Client: What is the starting design, and how does it sit on its target?

The target, a DUF2147 domain-containing protein from Helicobacter, or possibly one domain of it: MKKVLFLMIATLSLRAVDVDGFYKVPNFLMYKGAYVYAFNYHGQMLAYGVANLNNTPAKKDTCNPNKKLRTRSDKGVIFLKDLRISNTKLEGGISYNFQDCFQYYTKGEILQNGDLKLTFSLDSTFVFAKSVIWHRLSESEIKELHLEPFSFDEVIKTLQDK

The starting nanobody: QVQLQQSGGGLVQAGGSLRLSCAASGRTFSSYSFGWFRQAPGKEREFVGGINHDLNTTTYADSVRGRFTISRDDAKATVYLQMNSLKPEDTAVYYCATDNRGYSITTLSGRLIWGQGTQVTVSS

Co-folded model of the target and the binder:
Amino acid sequence: MKKVLFLMIATLSLRAVDVDGFYKVPNFLMYKGAYVYAFNYHGQMLAYGVANLNNTPAKKDTCNPNKKLRTRSDKGVIFLKDLRISNTKLEGGISYNFQDCFQYYTKGEILQNGDLKLTFSLDSTFVFAKSVIWHRLSESEIKELHLEPFSFDEVIKTLQDK
Amino acid sequence: QVQLQQSGGGLVQAGGSLRLSCAASGRTFSSYSFGWFRQAPGKEREFVGGINHDLNTTTYADSVRGRFTISRDDAKATVYLQMNSLKPEDTAVYYCATDNRGYSITTLSGRLIWGQGTQVTVSS
């Protein structure tokens, strides 16, 4: 009967890492950073901006290739999508950068301290890709910055845009 | 500003080997990522393989994996493409390329620094 008992132990599975939270995107190269909210949506990581690092107002998406999207805010809009979560790996994603209006192939890793190492590339080879660390904010940092998530219902509607 | 000078190449029989070199000049070699590309007549330029500095990875196209090897020599500021078991379909002009700024995620095609190209011809 010892064989039956060990079969039940063999059903142990990996658990998904909790990614939901606020992150600080640093200034990087010529790009301004932001505070973003990232969350698990049906096994994919989605993210949207909540505030600028220097408390400047949200801007409009004025250079979007789709003219109908050019009046939308650059906050509360999903810019990171299709990024599948597999254990600590993040794969197959697409990100839209409001500052240059390009899409980027995106992959990454959830680090042990809860930060995200995200890697962005204009093409699928990742030969010229660059990596950025998104710092996961603590509860005290969130409170001090007065960060609030946007309405989920309103944010998720933007998923079918770009 | 970085400049890339290619060398190597030429005519070789199928099954033979060649080594292409891409010598970088300018400021910093060790912080740059490098790609090898090729273009056959009448075809679009295609990726062959590359070294990404930030990711510490080396990647190859499926058509060359196991036959081609990329290496770098930081002391000589040079990237190599070792091509073994060459086939007639490997005939092309080969180019090395690097990011003009070494880490730009906004790279447009005009922001890459390209070598001058090296003809490789593989006879059957």

Consultant: All structures and outcomes here are computed predictions, not measurements. Numbering is sequential along each chain, with no antibody scheme.

The binder's Ser33, Phe37 and Leu112 gather around target Phe128, while its Phe47 covers target Thr125 and Val127. In CDR2, Asn52 hydrogen-bonds to the target backbone at Phe126, Val127 and Ala129, and Asp54 forms a salt bridge with target Lys130. CDR3 reaches target Leu29, Tyr31, Tyr104 and Lys130.

Client: What does p.Thr98Ile do to the binder?

Consultant: It is predicted to be deleterious. This CDR3 threonine only grazes target Phe128, yet the mutant has no reliable pose. Its hydroxyl may support the loop.

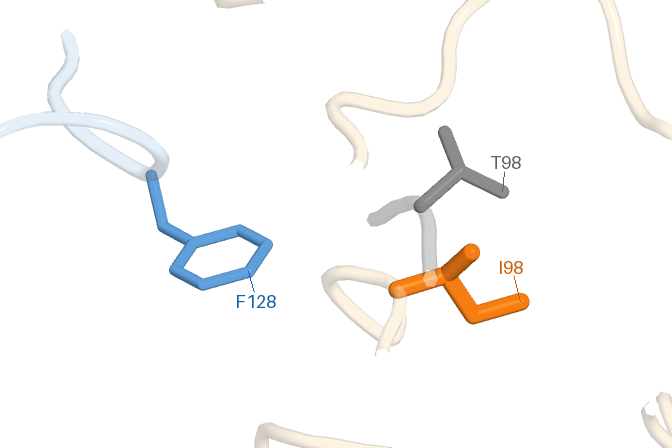
p.Thr98Ile near target Phe128, with the old side chain gray, the new one orange and target residues blue. These views use one predicted model apiece and draw its polar contacts as dashes; the text follows the consensus of the predictions, so the two can differ.

Client: And p.Asp54Leu?

Consultant: Strongly deleterious, by prediction. Leucine cannot replace the salt bridge to target Lys130, and no dependable pose emerges. The site may need a small polar group.

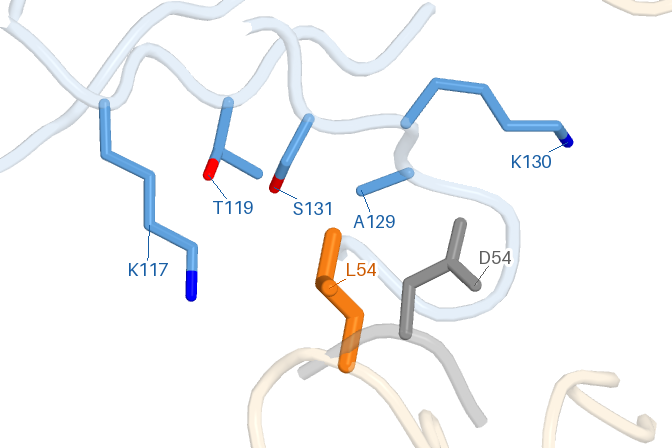
p.Asp54Leu with target Lys117, Thr119, Ala129, Lys130 and Ser131.

Client: What about p.Gly50Tyr, also in CDR2?

Consultant: It is predicted to be highly deleterious. The glycine just brushes target Val127, and the mutant cannot be placed confidently. A ring probably has no room there.

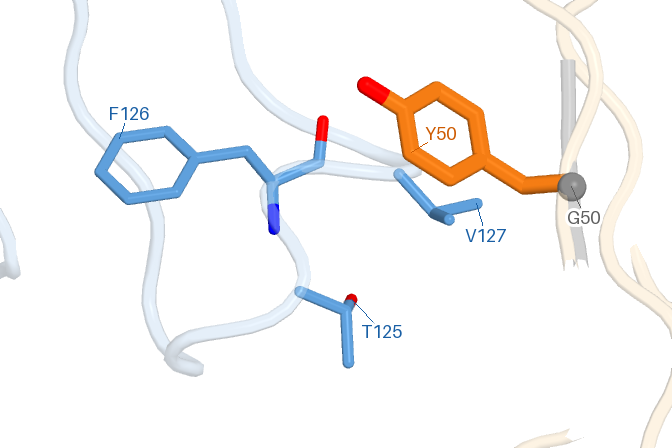
p.Gly50Tyr laid onto the baseline pose, with target Thr125, Phe126 and Val127.

Client: And p.Gly35Asp in CDR1?

Consultant: The prediction is strongly deleterious. Gly35 lightly touches target Val127 and Phe128, and aspartate leaves the pose uncertain, perhaps by forcing bulk and charge against hydrophobic side chains.

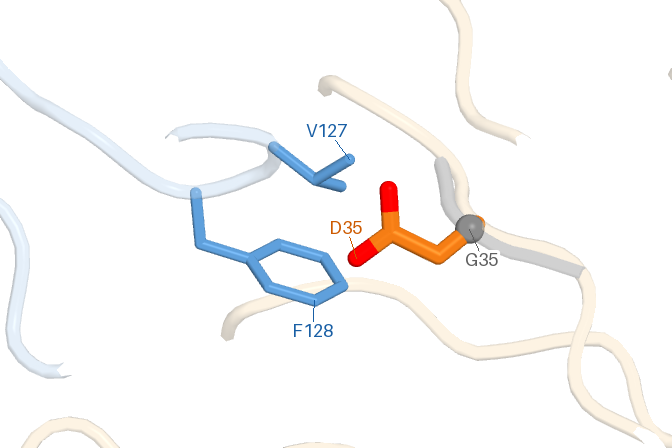
p.Gly35Asp laid onto the baseline pose, with target Val127 and Phe128.

Client: Suppose CDR3 takes p.Asp99Val, p.Ser104Asp and p.Thr107Asp together?

Consultant: The set is predicted to be deleterious. The original residues skim the target: Asp99 at Phe128, Ser104 at Leu29, Phe128 and Lys130, and Thr107 at Leu122. The mutant has no trustworthy pose, and no single change can be blamed.

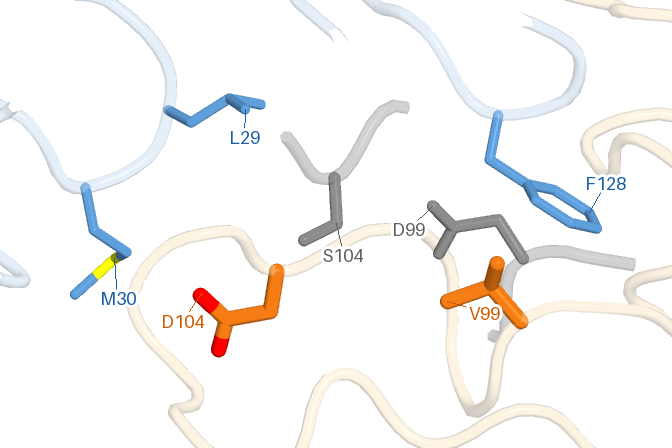
p.Ser104Asp and p.Asp99Val with target Leu29, Met30 and Phe128.

Client: How does p.Leu55Gly fare?

Consultant: It is predicted to be severely deleterious, with no convincing pose. Leucine rests against target Thr119; glycine removes that side chain and may loosen CDR2.

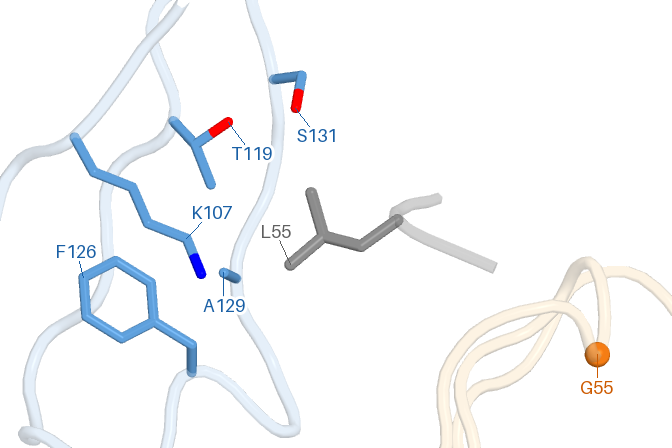
p.Leu55Gly laid onto the baseline pose, with target Lys107, Thr119, Phe126, Ala129 and Ser131.

Client: What about p.Gly35Ala?

Consultant: That is predicted to be neutral. The added methyl meets target Phe128, but binder Phe37 leaves that ring. Binder Gly102 also loses its backbone hydrogen bond to target Lys130, and binder Arg101 comes near that like charge. Gain and losses seem to cancel.

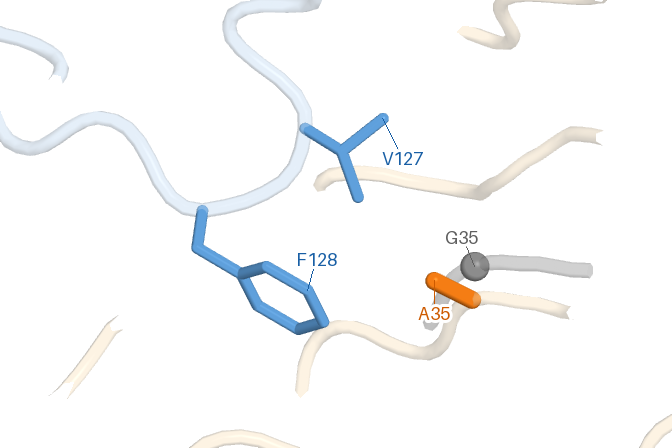
p.Gly35Ala beside target Val127 and Phe128.

Client: And p.Asn52Thr with p.Tyr103Glu and p.Leu112Ile?

Consultant: Together they are predicted to be strongly deleterious, leaving the pose unresolved. The changes disturb Asn52's bonds to the target backbone, Tyr103's packing against target Leu29 and Lys130, and Leu112's against target Phe128. Threonine may be too short for those bonds, but its effect is not isolated.

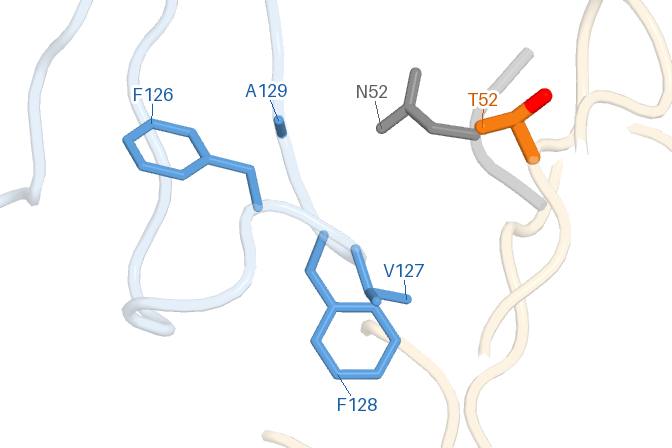
p.Asn52Thr with target Phe126, Val127, Phe128 and Ala129.

Client: What of p.Ile51Tyr, p.Tyr103Ser and p.Ile105Ser?

Consultant: This mutant is predicted to be beneficial and becomes the baseline. Binder position 51 still grazes target Val127. The serines only brush the target around Met30, giving up Tyr103's packing and Ile105's contacts with target Tyr31 and Tyr104.

Elsewhere, binder Ser33 and Asp54 gain hydrogen bonds to the target backbone at Val127 and Ser131 respectively, and binder Asp99 takes over the Lys130 salt bridge from Asp54. A slimmer CDR3 may seat better, though the credit belongs to the set.

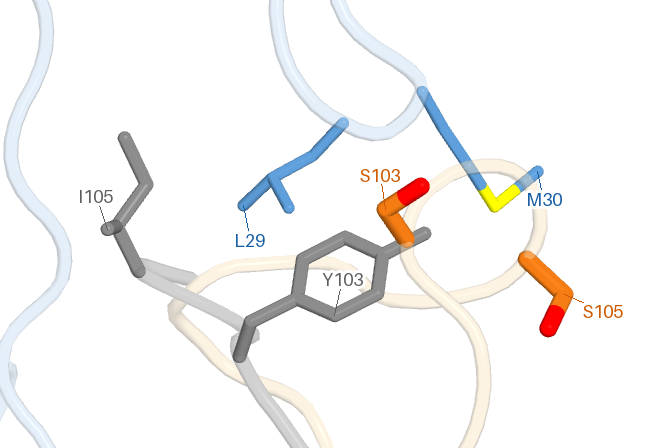
p.Ile105Ser and p.Tyr103Ser near target Leu29 and Met30, with the old binder laid onto the new pose.

Client: On that baseline, what does p.Arg101Phe do?

Consultant: It is predicted to be beneficial, and is carried forward. The CDR3 arginine has no stable contact, whereas phenylalanine lies against target Leu29 and Lys130, plausibly suiting their hydrocarbon portions without adding positive charge.

The pose shifts: binder Leu108 reaches target Leu122 and Asp123, and binder Arg111 hydrogen-bonds to target Tyr31. Binder Ser33 releases target Phe128, and binder Thr106 and Thr107 lose their hold on target Met30.

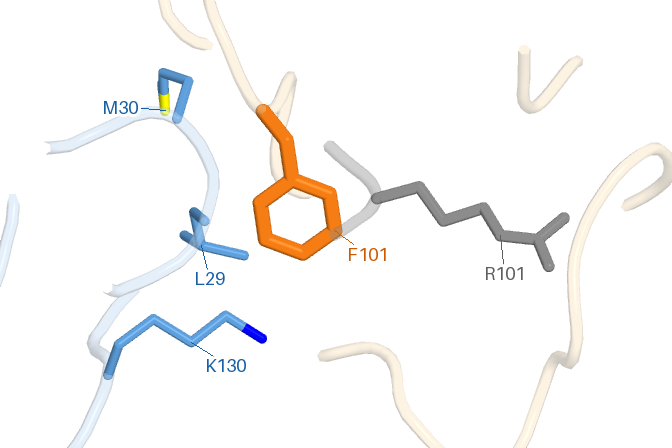
p.Arg101Phe with target Leu29, Met30 and Lys130, the old binder laid onto the new pose.

Client: And p.Ser31Asn, p.Thr106Phe and p.Leu112Tyr?

Consultant: The combination is predicted to be deleterious. Binder position 31 still skims target Lys130, while 106 trades a light touch on target Phe102 for one on Cys63. Binder Tyr112 keeps target Phe128, adds Leu122 and hydrogen-bonds to Asp123. However, the Leu108 contact with Asp123 and the Arg111 bond to Tyr31 disappear, possibly outweighing those gains.

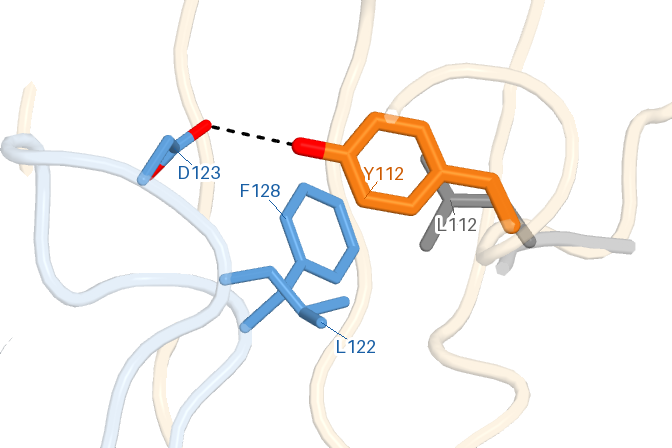
p.Leu112Tyr with target Leu122, Asp123 and Phe128.

Client: What about p.Tyr32Ser in CDR1?

Consultant: It is predicted to be beneficial, giving a new baseline. Neither residue steadily touches the target, so the effect is presumably indirect. Binder Asp54 gains packing with target Ser131, Ala97 with target Phe128, and Phe101 with target Tyr104, although Arg111 loses its bond to target Tyr31.

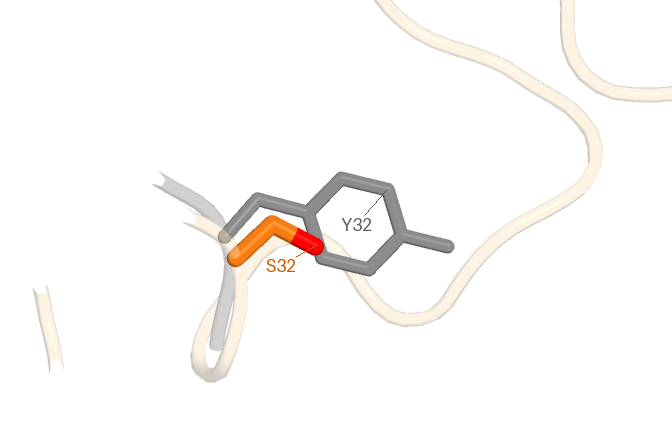
p.Tyr32Ser, with no target residue close enough to draw.

Client: And p.Asp54His?

Consultant: The predicted effect is strongly deleterious. Histidine keeps contact with target Lys130 but loses aspartate's packing and backbone hydrogen bond at Ser131. Binder Ala97 also leaves target Phe128, and binder Phe101 leaves target Tyr104 and Leu122. Like leucine, histidine may fit this polar spot poorly.

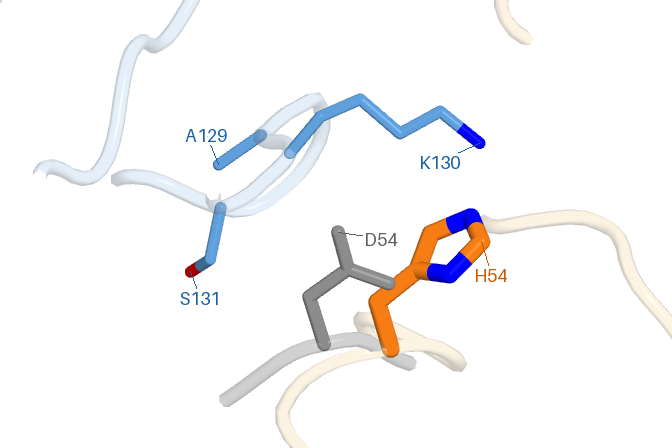
p.Asp54His with target Ala129, Lys130 and Ser131.

Client: How about p.Arg111Trp in CDR3?

Consultant: It is predicted to be highly deleterious. Arginine makes a salt bridge and backbone hydrogen bond with target Asp100, bonds to Tyr104, and lies against Phe102 and Leu122. Tryptophan, uncharged and rigid, holds none of these. Binder Asp99 swaps packing on target Phe128 for a Lys130 salt bridge, and binder Phe101 loses target Tyr104 and Leu122.

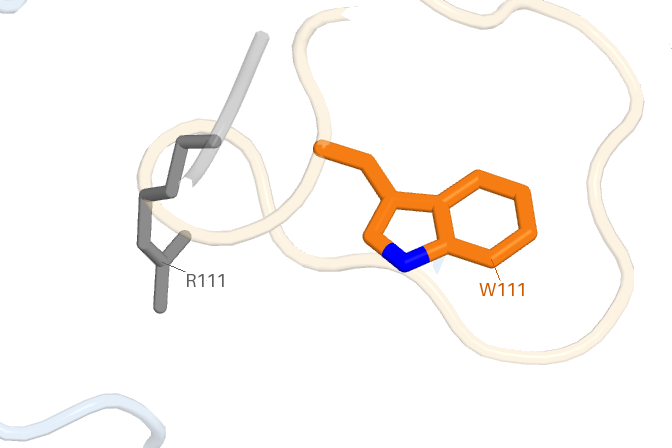
p.Arg111Trp, with the old binder laid onto the new pose and no target residue close enough to draw.

Client: And p.Asp99Pro, p.Gly102Ser and p.Arg111Tyr together?

Consultant: Strongly deleterious is the prediction. Proline keeps aspartate's contact with target Phe128, but serine lacks glycine's backbone bond to target Tyr31, and tyrosine retains none of arginine's network. The pose moves, restoring the Asp54 salt bridge to target Lys130 while stripping packing from binder Ala97 and Phe101. Losing arginine could explain much of this, given the tryptophan mutant.

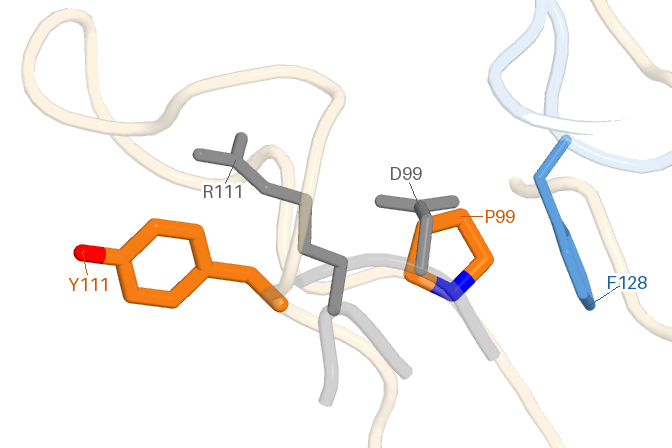
p.Arg111Tyr and p.Asp99Pro with target Phe128, the old binder laid onto the new pose.

Client: What does p.Gly35Ala do on this baseline?

Consultant: Here it is predicted to be severely deleterious. Alanine again presses on target Phe128, but binder Ala97 loses that ring and binder Phe101 loses target Tyr104 and Leu122. A methyl tolerated earlier apparently crowds the present arrangement.

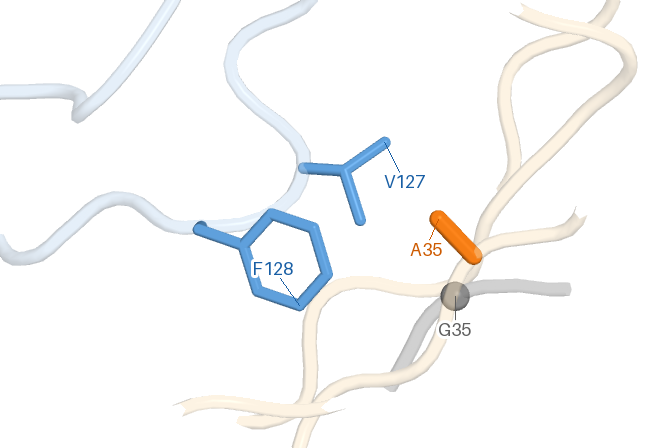
p.Gly35Ala next to target Val127 and Phe128.

Client: And p.Thr106Ser?

Consultant: It is predicted to be neutral, and the baseline stays. Either CDR3 residue merely grazes target Phe102, so the methyl seems dispensable.

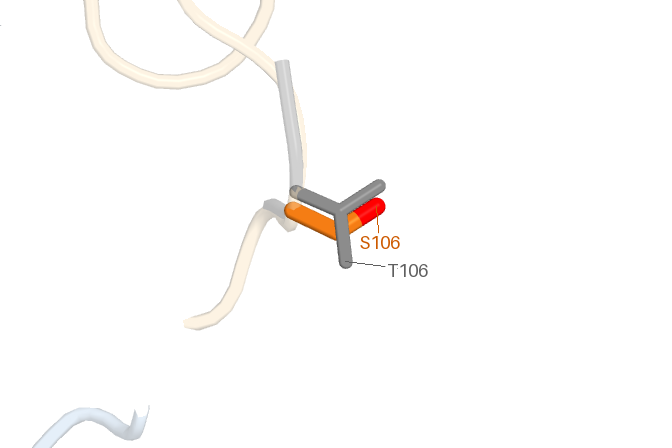
p.Thr106Ser, with no target residue close enough to draw.

Client: What about p.Leu112Lys?

Consultant: That change is predicted to be deleterious. Lysine keeps leucine's contact with target Phe128 and adds a salt bridge to Asp123, but binder Leu108 loses Asp123. As with Tyr112, reaching that aspartate may displace a useful neighbor.

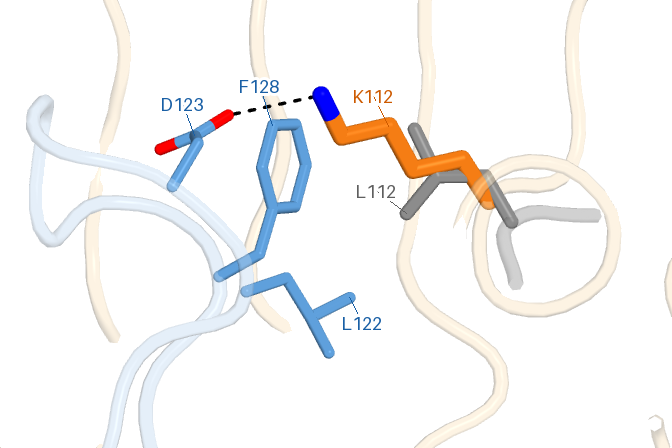
p.Leu112Lys with target Leu122, Asp123 and Phe128.

Client: Which design is best overall?

Consultant: The one carrying p.Tyr32Ser, p.Ile51Tyr, p.Arg101Phe, p.Tyr103Ser and p.Ile105Ser. It is predicted to bind far better than the start, with a confidently modelled interface.

Its sequence: QVQLQQSGGGLVQAGGSLRLSCAASGRTFSSSSFGWFRQAPGKEREFVGGYNHDLNTTTYADSVRGRFTISRDDAKATVYLQMNSLKPEDTAVYYCATDNFGSSSTTLSGRLIWGQGTQVTVSS

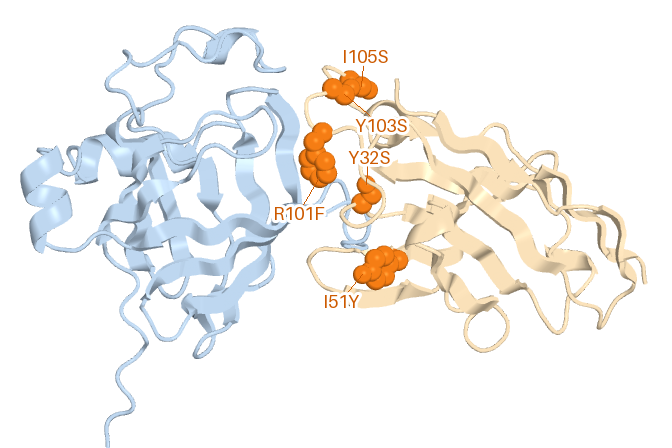
The final complex, target pale blue and binder pale orange, with side chains that differ from the start as orange spheres.

Client: So what does this target want from a binder?

Consultant: The predictions favor enclosing target Phe128 with binder Phe37, Ala97, Asp99 and Leu112, and covering target Thr125 and Val127 with Phe47. They favor an aromatic ring at binder 101, spanning target Leu29, Tyr104, Leu122, Phe128, Ala129 and Lys130, and arginine at 111 to pair with target Asp100. Binder Leu108 covers target Leu122 and Asp123.

In CDR2, they favor compact polar residues, Asn52 and Asp54, bonding to the target backbone, with hydrophobic Leu55 against target Lys107 and Thr119. Small side chains suit binder 32 and, alongside Tyr51, positions 103 and 105.

They disfavor adding side chains at binder Gly35 and Gly50, putting rings at 111, or replacing Asp54, Leu55 or Thr98 as these mutants do. New contacts from binder 112 to target Asp123 bring no predicted benefit when they cost existing packing.